Mutating a minibinder against an F-box protein interaction domain protein

The target is an F-box protein interaction domain protein from Trifolieae.

Target sequence: MSGVFLPDELIAEVLSFLPVQSLMRLRCVCKSWKTLISDKSFVKLHLQRPSRKKHIAVIETEAGYNVVTFPLNHLLENPSVTIATNSYYRLEYKDCSRVVGSCNGLLCLLGYSYLRNHDETVFWFHIWNPATRIISKKLGTCHQPCRPGKLTFSFGYDISTRTYNAVVLCSREVKVFRFGDNIWRKIVSFTPYNLLDTLGCSYVNQGVHLSGTVNWISIYLKDVTVEKFVIISLDLATETYRKLLPPPGAVNLVSRYTEPTIAVLLDRLCFSHHFKETHFVIWQMIEFGVEQSWTQFLKISFQNLQVDNFSEYYLFPFCLSENGETLIFASYVGHKAILYNLKTNRVKKAIGSAITWCYSKDYVESLASIC

Starting binder: MRKVKRSYKGVNVLVMFDDKRRNGKPDVYTFIYYNGWQIKLFIVPLDVKEEDYEDFADMILKDAAEDLGIEYKPQ

Computed backbone of the complex, before any changes:
Amino acid sequence: MSGVFLPDELIAEVLSFLPVQSLMRLRCVCKSWKTLISDKSFVKLHLQRPSRKKHIAVIETEAGYNVVTFPLNHLLENPSVTIATNSYYRLEYKDCSRVVGSCNGLLCLLGYSYLRNHDETVFWFHIWNPATRIISKKLGTCHQPCRPGKLTFSFGYDISTRTYNAVVLCSREVKVFRFGDNIWRKIVSFTPYNLLDTLGCSYVNQGVHLSGTVNWISIYLKDVTVEKFVIISLDLATETYRKLLPPPGAVNLVSRYTEPTIAVLLDRLCFSHHFKETHFVIWQMIEFGVEQSWTQFLKISFQNLQVDNFSEYYLFPFCLSENGETLIFASYVGHKAILYNLKTNRVKKAIGSAITWCYSKDYVESLASIC
Amino acid sequence: MRKVKRSYKGVNVLVMFDDKRRNGKPDVYTFIYYNGWQIKLFIVPLDVKEEDYEDFADMILKDAAEDLGIEYKPQ
Repeated sequence: MSGVFLPDELIAEVLSFLPVQSLMRLRCVCKSWKTLISDKSFVKLHLQRPSRKKHIAVIETEAGYNVVTFPLNHLLENPSVTIATNSYYRLEYKDCSRVVGSCNGLLCLLGYSYLRNHDETVFWFHIWNPATRIISKKLGTCHQPCRPGKLTFSFGYDISTRTYNAVVLCSREVKVFRFGDNIWRKIVSFTPYNLLDTLGCSYVNQGVHLSGTVNWISIYLKDVTVEKFVIISLDLATETYRKLLPPPGAVNLVSRYTEPTIAVLLDRLCFSHHFKETHFVIWQMIEFGVEQSWTQFLKISFQNLQVDNFSEYYLFPFCLSENGETLIFASYVGHKAILYNLKTNRVKKAIGSAITWCYSKDYVESLASIC
Repeated sequence: MRKVKRSYKGVNVLVMFDDKRRNGKPDVYTFIYYNGWQIKLFIVPLDVKEEDYEDFADMILKDAAEDLGIEYKPQ
């Protein structure tokens, strides 16, 4: 007589397709479903389901630094209304200066204080799941004898230990903070290549997580051509580095007026730059770690993006919609976003005077936690 | 928005202070150029008072020059 296992496994299979909001309500209905939905195996099963809808967490500064979240499709449908409304969830945490990164539906929030007379930054993290509305206490408090502009942050997941980690680059060292055991470790194999690595990061040069690695752009030499930019890739499991060369076709395409950026768009590492001060170019690495797989993803004129003022000239790719049809550009000088439809070539603008896109991140909803 | 510019031996710094931000730390936009090339742009929300804007830009210039290996000896 076998027939008992099918109800529980069938229930888990069905529930794993539901949105997080629905699952949170179902936890309140009966104890058996509360236990099932809270189980780590179910959290993993739910996270692995395809077509999780994207959300955006923006830093909104009109009334201090707040984190506001909304569904990506609301922005795509009604950009001006979505930006202007105050009906979306708002985390009132004025110490939050930026979202360092997102991974598996968890957001790593950064807070800091700068003691200018001592040239010292004190920083800390909060791990927040916007879908479950659970936020951690202050974690990883660290003192650095530098100004905050010299710190590069990233957030990722180490598959080998099944832990979330923050990575901090400062001057000549890389440190990793493991959430869970709350221990800082110095990566002793890191060797800075030259003094330019210590100039600090651009705000879009924060590390990006992909497939158990964190990746950032480093400037190698005094001469700032594309061939002097490298991508440093840190494997979180092995704690080893490799260098990835930028796209070979980008060497003659870099503008003297802006630095290149990296991003992750639909699980592919992307490298973006200006071309002849007239176009914005995005390359994607089709197979991560294979430099020969760099392929031009987009080359679009600033005229076709309807760029009409100085602040819009400093663009970075913010995110790509889950169906791959709409690319969101943001400006890292100002408060504007450009929504570009890759199939129709139509452009919409999202203008919010209080939104700082370079401090913001996209994410998918999940039941994940650091505990 | 207040702008402060500094230069030293091919290093040029533009710092823009967005002091219209409300209830939070003002954003400080820092552009660093070397020999006509923009080599860094960063934004850091810092509580810098207007009376200190020029000293802040001098500090950024000194940092940038030293990071580039240029001995900083202003008059």

All structures and binding effects described here are computed, and none has been measured in the laboratory.

Trial 1 makes Asn35Gln and Leu41Ala in the starting binder, our first template, and predicted binding is essentially unchanged. Gln35, in a loop, picks up contacts with the target's Val224 and Arg256. On strand 4, Ala41 still meets target Tyr332, as leucine does, but loses the backbone hydrogen bond to target Tyr203. Gains and losses may cancel, and neither mutation is kept.

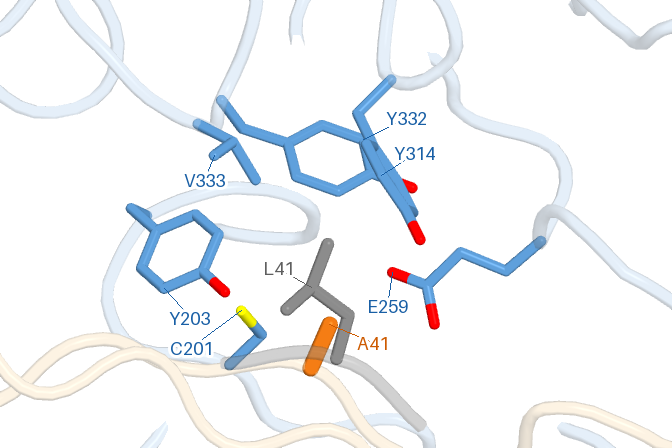
Leu41Ala near target Tyr203, Tyr314 and Tyr332, with the old side chain gray, the new one orange and target residues blue. In every panel, a dashed line is a polar contact in that particular model; only those that persist from model to model count as bonds in the text.

Trial 2 combines Phe42Leu, Val48Ala and Asp52Asn, and the modelled interface comes out about level. The binder shifts, and its residue 42 trades the target's Gly149 for Tyr203. Ala48 loses a faint contact with target Arg116, while the uncharged Asn52, on the binder's helix, gives up a salt bridge to the same arginine. That bridge looks dispensable, although new contacts elsewhere could be compensating. The template stands.

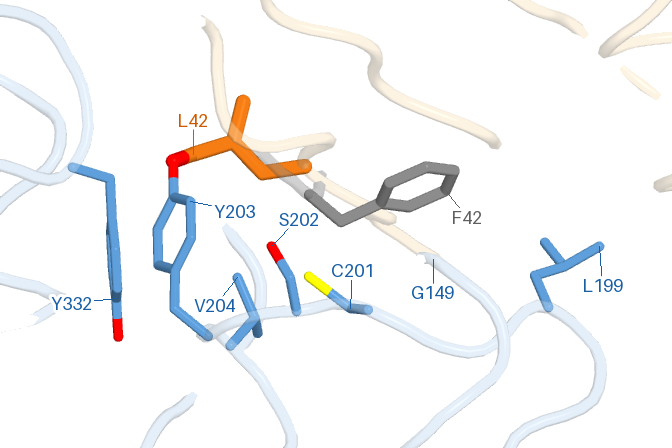
Phe42Leu among target Gly149, Tyr203 and Tyr332.

With Asn23Ile and Tyr33Trp, trial 3 is predicted to bind better. Asn23 only grazes the target loop at Ala63 and Gly64, whereas isoleucine settles against it, plausibly because these small residues leave room for a branched side chain. Trp33, on strand 3, swaps a glancing contact with target Tyr314 for one with Arg256, and binder Gln38 gains a hydrogen bond to Tyr314. Either mutation could be responsible, and both enter the template.

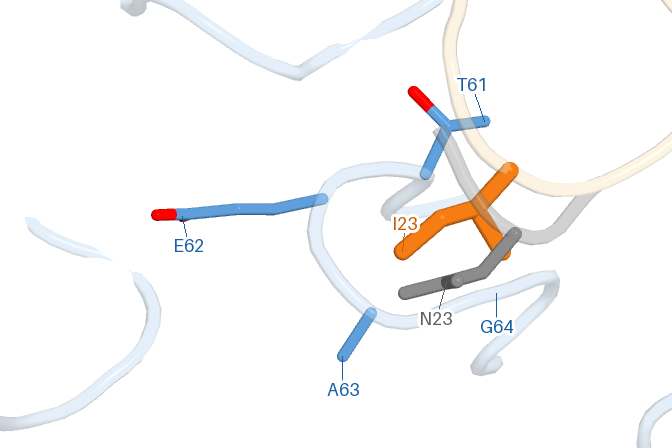
Asn23Ile beside the target loop from Thr61 to Gly64.

In trial 4, Ile23Arg and Asp52His, the modelled interface deteriorates. Arg23 finds no lasting partner in place of the target's Ala63 and Gly64, and binder Lys25 loses its hydrogen bonds to target Tyr65 and Tyr112. His52 drops the salt bridge to target Arg116. Since trial 2 tolerates losing that bridge, I suspect the disturbed loop more. Both mutations are discarded.

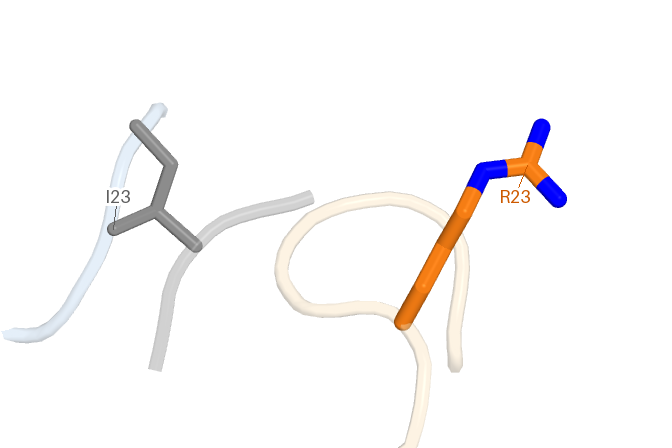
Ile23Arg, with the old binder laid onto the new pose and no target residue near enough to draw.

Trial 5 brings Thr30Ser, Leu41Gln and Lys62Glu, and is predicted to bind far worse. The binder can no longer be placed reliably, so there are no new contacts to read. In the template, only Leu41 of the three engages the target, lying against Tyr332 and hydrogen bonding through its backbone to Ser202 and Glu259. Thr30 is on strand 3 and Lys62 on the helix. The contacts cannot identify the cause, and the template is unchanged.

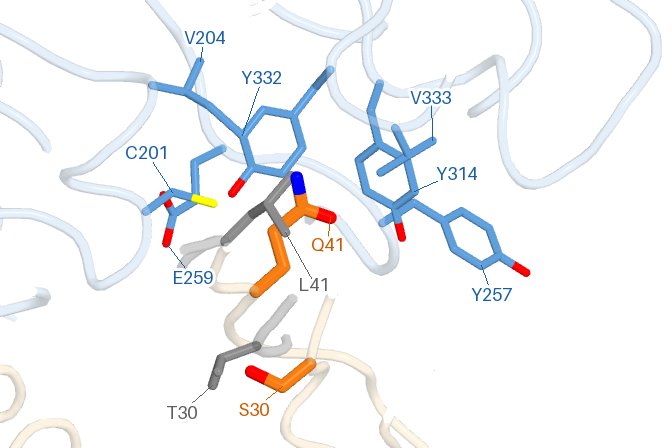
Leu41Gln and Thr30Ser, with target Glu259, Tyr314 and Tyr332.

Trial 6 makes Ile23Asp, Pro26Ile and Leu41Gln, and the modelled interface improves greatly. Asp23 exchanges isoleucine's nonpolar contacts for a hydrogen bond to the backbone of target Tyr65, which Ile26 now brushes. Next door, binder Arg22 engages the target's Thr61 and Gly64. Removing proline also restores a backbone NH, which may suit strand 3. Gln41 keeps the contacts with target Tyr332 and Glu259, so glutamine here is unlikely to explain trial 5 alone. The credit cannot be divided, and all three join the template.

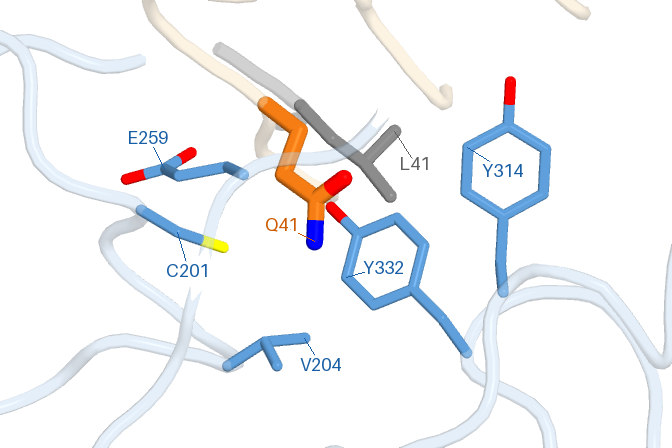
Leu41Gln near target Glu259, Tyr314 and Tyr332.

Arg22Ala and Gln38Arg leave trial 7 predicted to bind worse. Alanine forfeits the hydrogen bond to the target's Thr61 backbone and the contacts with Gly64 and Tyr65. On strand 4, Gln38 pairs backbone to backbone with target Arg256 and lies along Tyr257 to Glu259; Arg38 loses that pairing and rests against target Thr258 and Tyr314. Either loss could account for the decline, and neither mutation is retained.

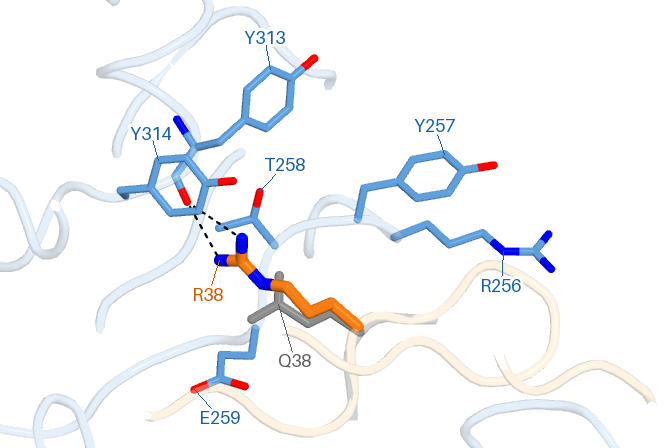
Gln38Arg alongside target Arg256 to Glu259 and Tyr314.

For trial 8, with Tyr29Arg, Asn35Asp and Asp63Ile, the modelled interface deteriorates severely, leaving no trustworthy placement. In the template, Tyr29 covers the target's Tyr332 and Val333, Asn35 hydrogen bonds to the backbone of target Val224, and Asp63 forms salt bridges with target Arg147 and Lys150. The mutations put charge on a largely nonpolar patch, remove a side-chain hydrogen bond donor and take an acid from a basic site. Any of these might matter, and all are dropped.

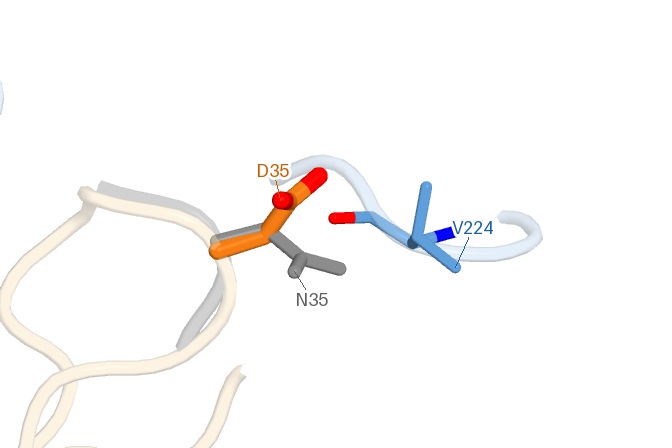
Asn35Asp near target Val224, with the variant laid onto the earlier design's pose.

Trial 9 pairs Tyr29Leu with Phe42Leu, and predicted binding hardly moves. Leu29 keeps target Val333 but loses Tyr332. Leu42 only skims the target, where phenylalanine sits against Pro148 and Gly149 and makes a backbone hydrogen bond to Tyr332. The binder shifts and finds other contacts, so neither ring seems indispensable. The template stays.

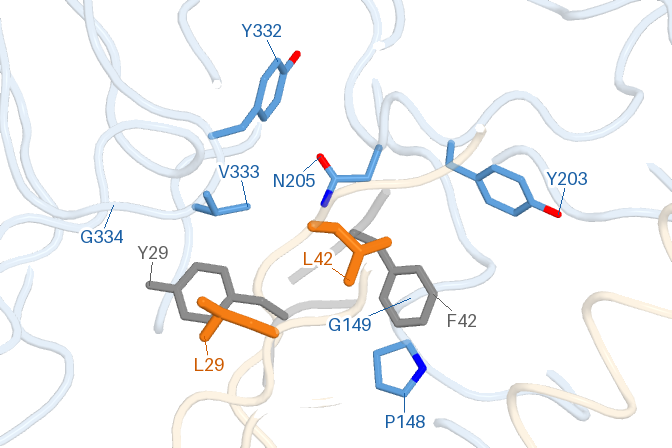
Phe42Leu and Tyr29Leu, with target Pro148, Gly149, Tyr332 and Val333.

Phe42His, Ile43Ala and Asp55Leu likewise give no appreciable change in the modelled interface in trial 10. His42 still lies against target Gly149. Ala43 loses isoleucine's reach to target Tyr203 and Cys358 but keeps Tyr332 and Tyr359, and Leu55 gives up only a fleeting contact with target Arg116. Both strand positions retain their backbone hydrogen bonds to Tyr332, which may explain the tolerance. Nothing is carried forward.

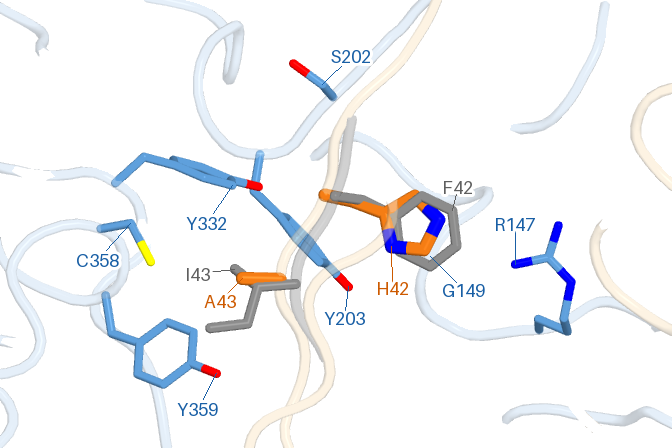
Ile43Ala and Phe42His, with target Gly149, Tyr203, Tyr332 and Tyr359.

Trial 11, Ile43Val with Lys62Glu, is predicted to bind better. The shorter Val43 also lets go of target Tyr203 and Cys358 and keeps Tyr332 and Tyr359, while adding a backbone hydrogen bond to target Arg98. Glu62 comes just within reach of target Arg147, where an acid should be more welcome than lysine. Both mutations enter the template, their shares unresolved. Thr30Ser is now the main suspect for trial 5, though the backgrounds differ.

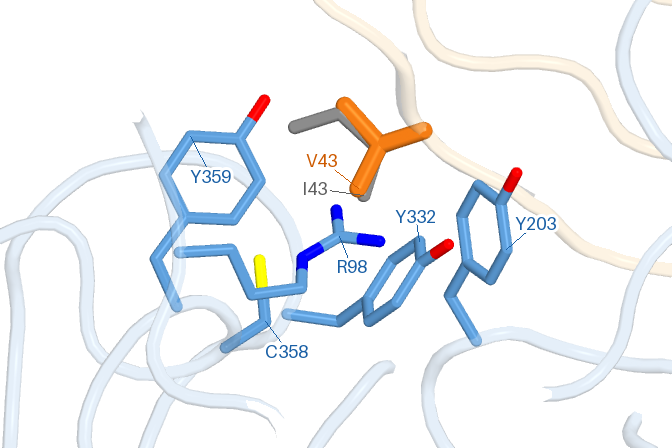
Ile43Val among target Arg98, Tyr332 and Tyr359.

The modelled interface deteriorates with Lys40Ile and Pro45Ala in trial 12. Lys40, on strand 4, sits near the like charge of target Lys150, but it also hydrogen bonds to the backbone of target Gly149, which the isoleucine side chain cannot do. Ala45 keeps proline's contact with target Tyr65 and gains a backbone bond to Tyr112, yet binder Asp27 loses target Tyr359. The lost polar contacts may outweigh any relief of repulsion, and the template is retained.

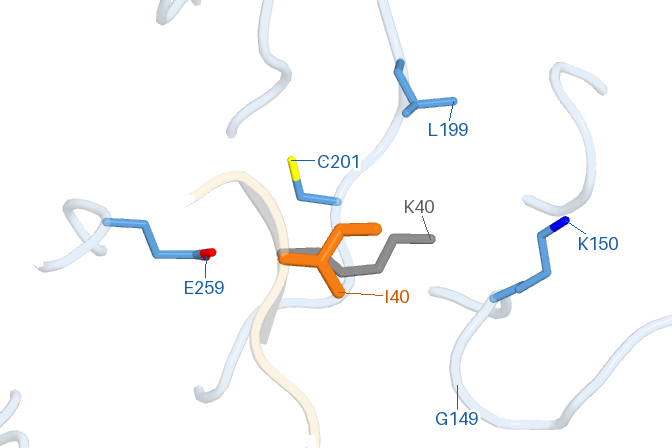
Lys40Ile near target Gly149, Lys150 and Glu259.

Trial 13 introduces Met16Phe and Ile39Phe, and is predicted to bind much worse. On strand 2, Phe16 loses methionine's light contacts with target Phe310 and Val333. Phe39 presses against target Ile219 and Leu221, which isoleucine only brushes, while its neighbor Lys40 loses the bond to target Gly149. The contacts hardly explain so large a drop, though the rings may crowd the interface or the binder's own fold. Neither is kept.

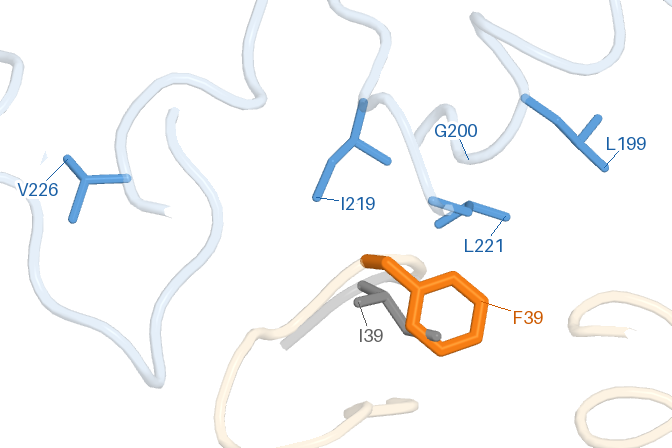
Ile39Phe facing target Ile219, Leu221 and Val226.

With Asp27Glu and Trp37Glu in trial 14, the modelled interface deteriorates sharply. Asp27, on strand 3, hydrogen bonds to the target's Tyr65 and Tyr359; the longer glutamate loses Tyr359 and reaches Arg98. Trp37, on strand 4, spreads across target Thr225, Val226 and Arg256, while Glu37 offers only a salt bridge to target Lys228. The new charge pairs seem poor substitutes for a broad ring and a well-placed short acid. Both mutations are rejected.

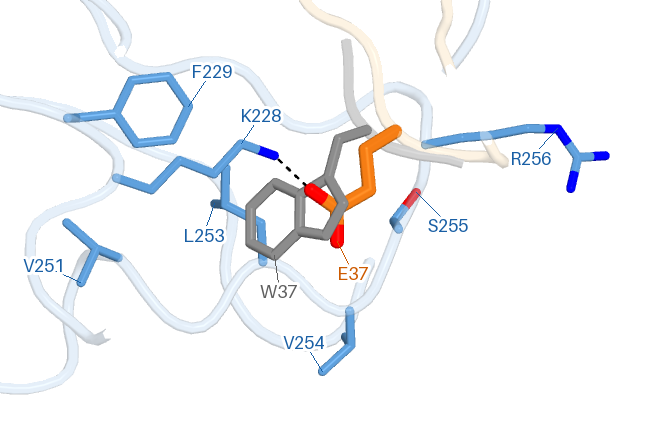
Trp37Glu near target Lys228, Phe229 and Arg256.

Trial 15 makes Ile26Asn and Val44Ile, and is predicted to bind far worse. Ile44, on strand 4, adds target Pro148 and Tyr203 to valine's contact with Tyr112. Asn26 loses the light touch on target Tyr65, and binder Arg22 leaves target Thr61 and Gly64 for a salt bridge with Glu62. Perhaps isoleucine at 26 supports the preceding loop, but crowding at 44 cannot be excluded. The template stays as it is.

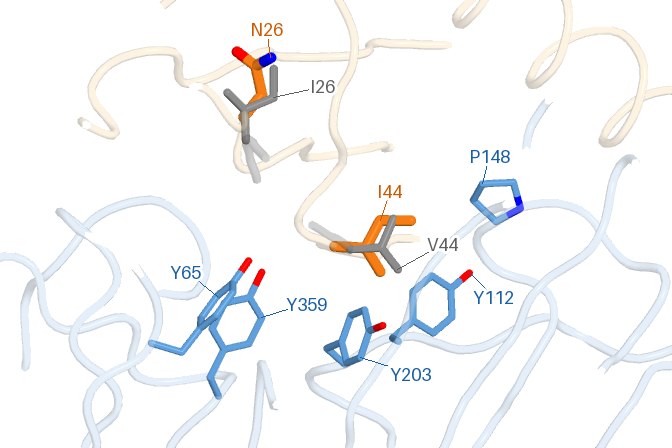
Val44Ile and Ile26Asn, with target Tyr65, Tyr112, Pro148 and Tyr203.

The best design overall comes from trial 11 and carries Asn23Asp, Pro26Ile, Tyr33Trp, Leu41Gln, Ile43Val and Lys62Glu. Its interface is confidently modelled, and it is predicted to bind far better than the start.

Final binder: MRKVKRSYKGVNVLVMFDDKRRDGKIDVYTFIWYNGWQIKQFVVPLDVKEEDYEDFADMILEDAAEDLGIEYKPQ

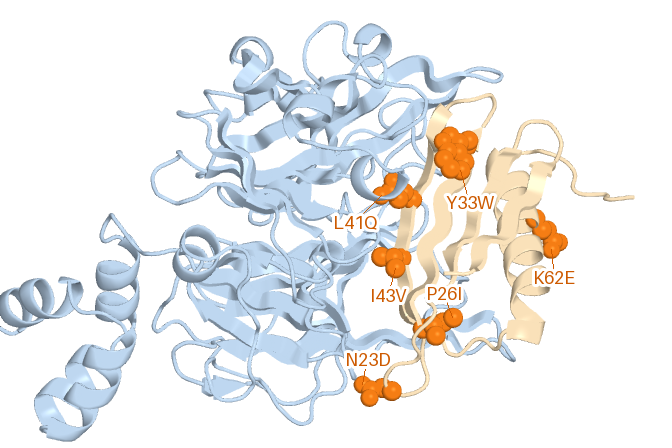
The final complex, with the target pale blue, the binder pale orange and side chains that differ from the start as orange spheres.

The predictions favor a binder whose strand 4 makes backbone hydrogen bonds to the target, from Gln38 to target Arg256 and from residues 41 to 43 to target Tyr203, Tyr332 and Arg98. Along that strand they favor a broad aromatic at 37, a hydrogen bond donor at 40, glutamine at 41 and compact valines at 43 and 44, while 42 accepts phenylalanine, leucine or histidine. On strand 3, the preferred pattern is isoleucine at 26, a short acid at 27 between target Tyr65 and Tyr359, a hydrophobic residue at 29 over target Val333, and tryptophan at 33. Binder Arg22, with Asp23 beside it, suits the target loop around Thr61, and acids on the helix at 62, 63 and 67 complement the basic patch at target Arg147 and Lys150.

Because the mutations come in groups, these preferences are inferences. The predictions argue against stripping the side chain from 22, placing arginine at 23, 29 or 38, putting phenylalanine at 16 and 39, or trading established hydrogen bonds and aromatic contacts for new salt bridges.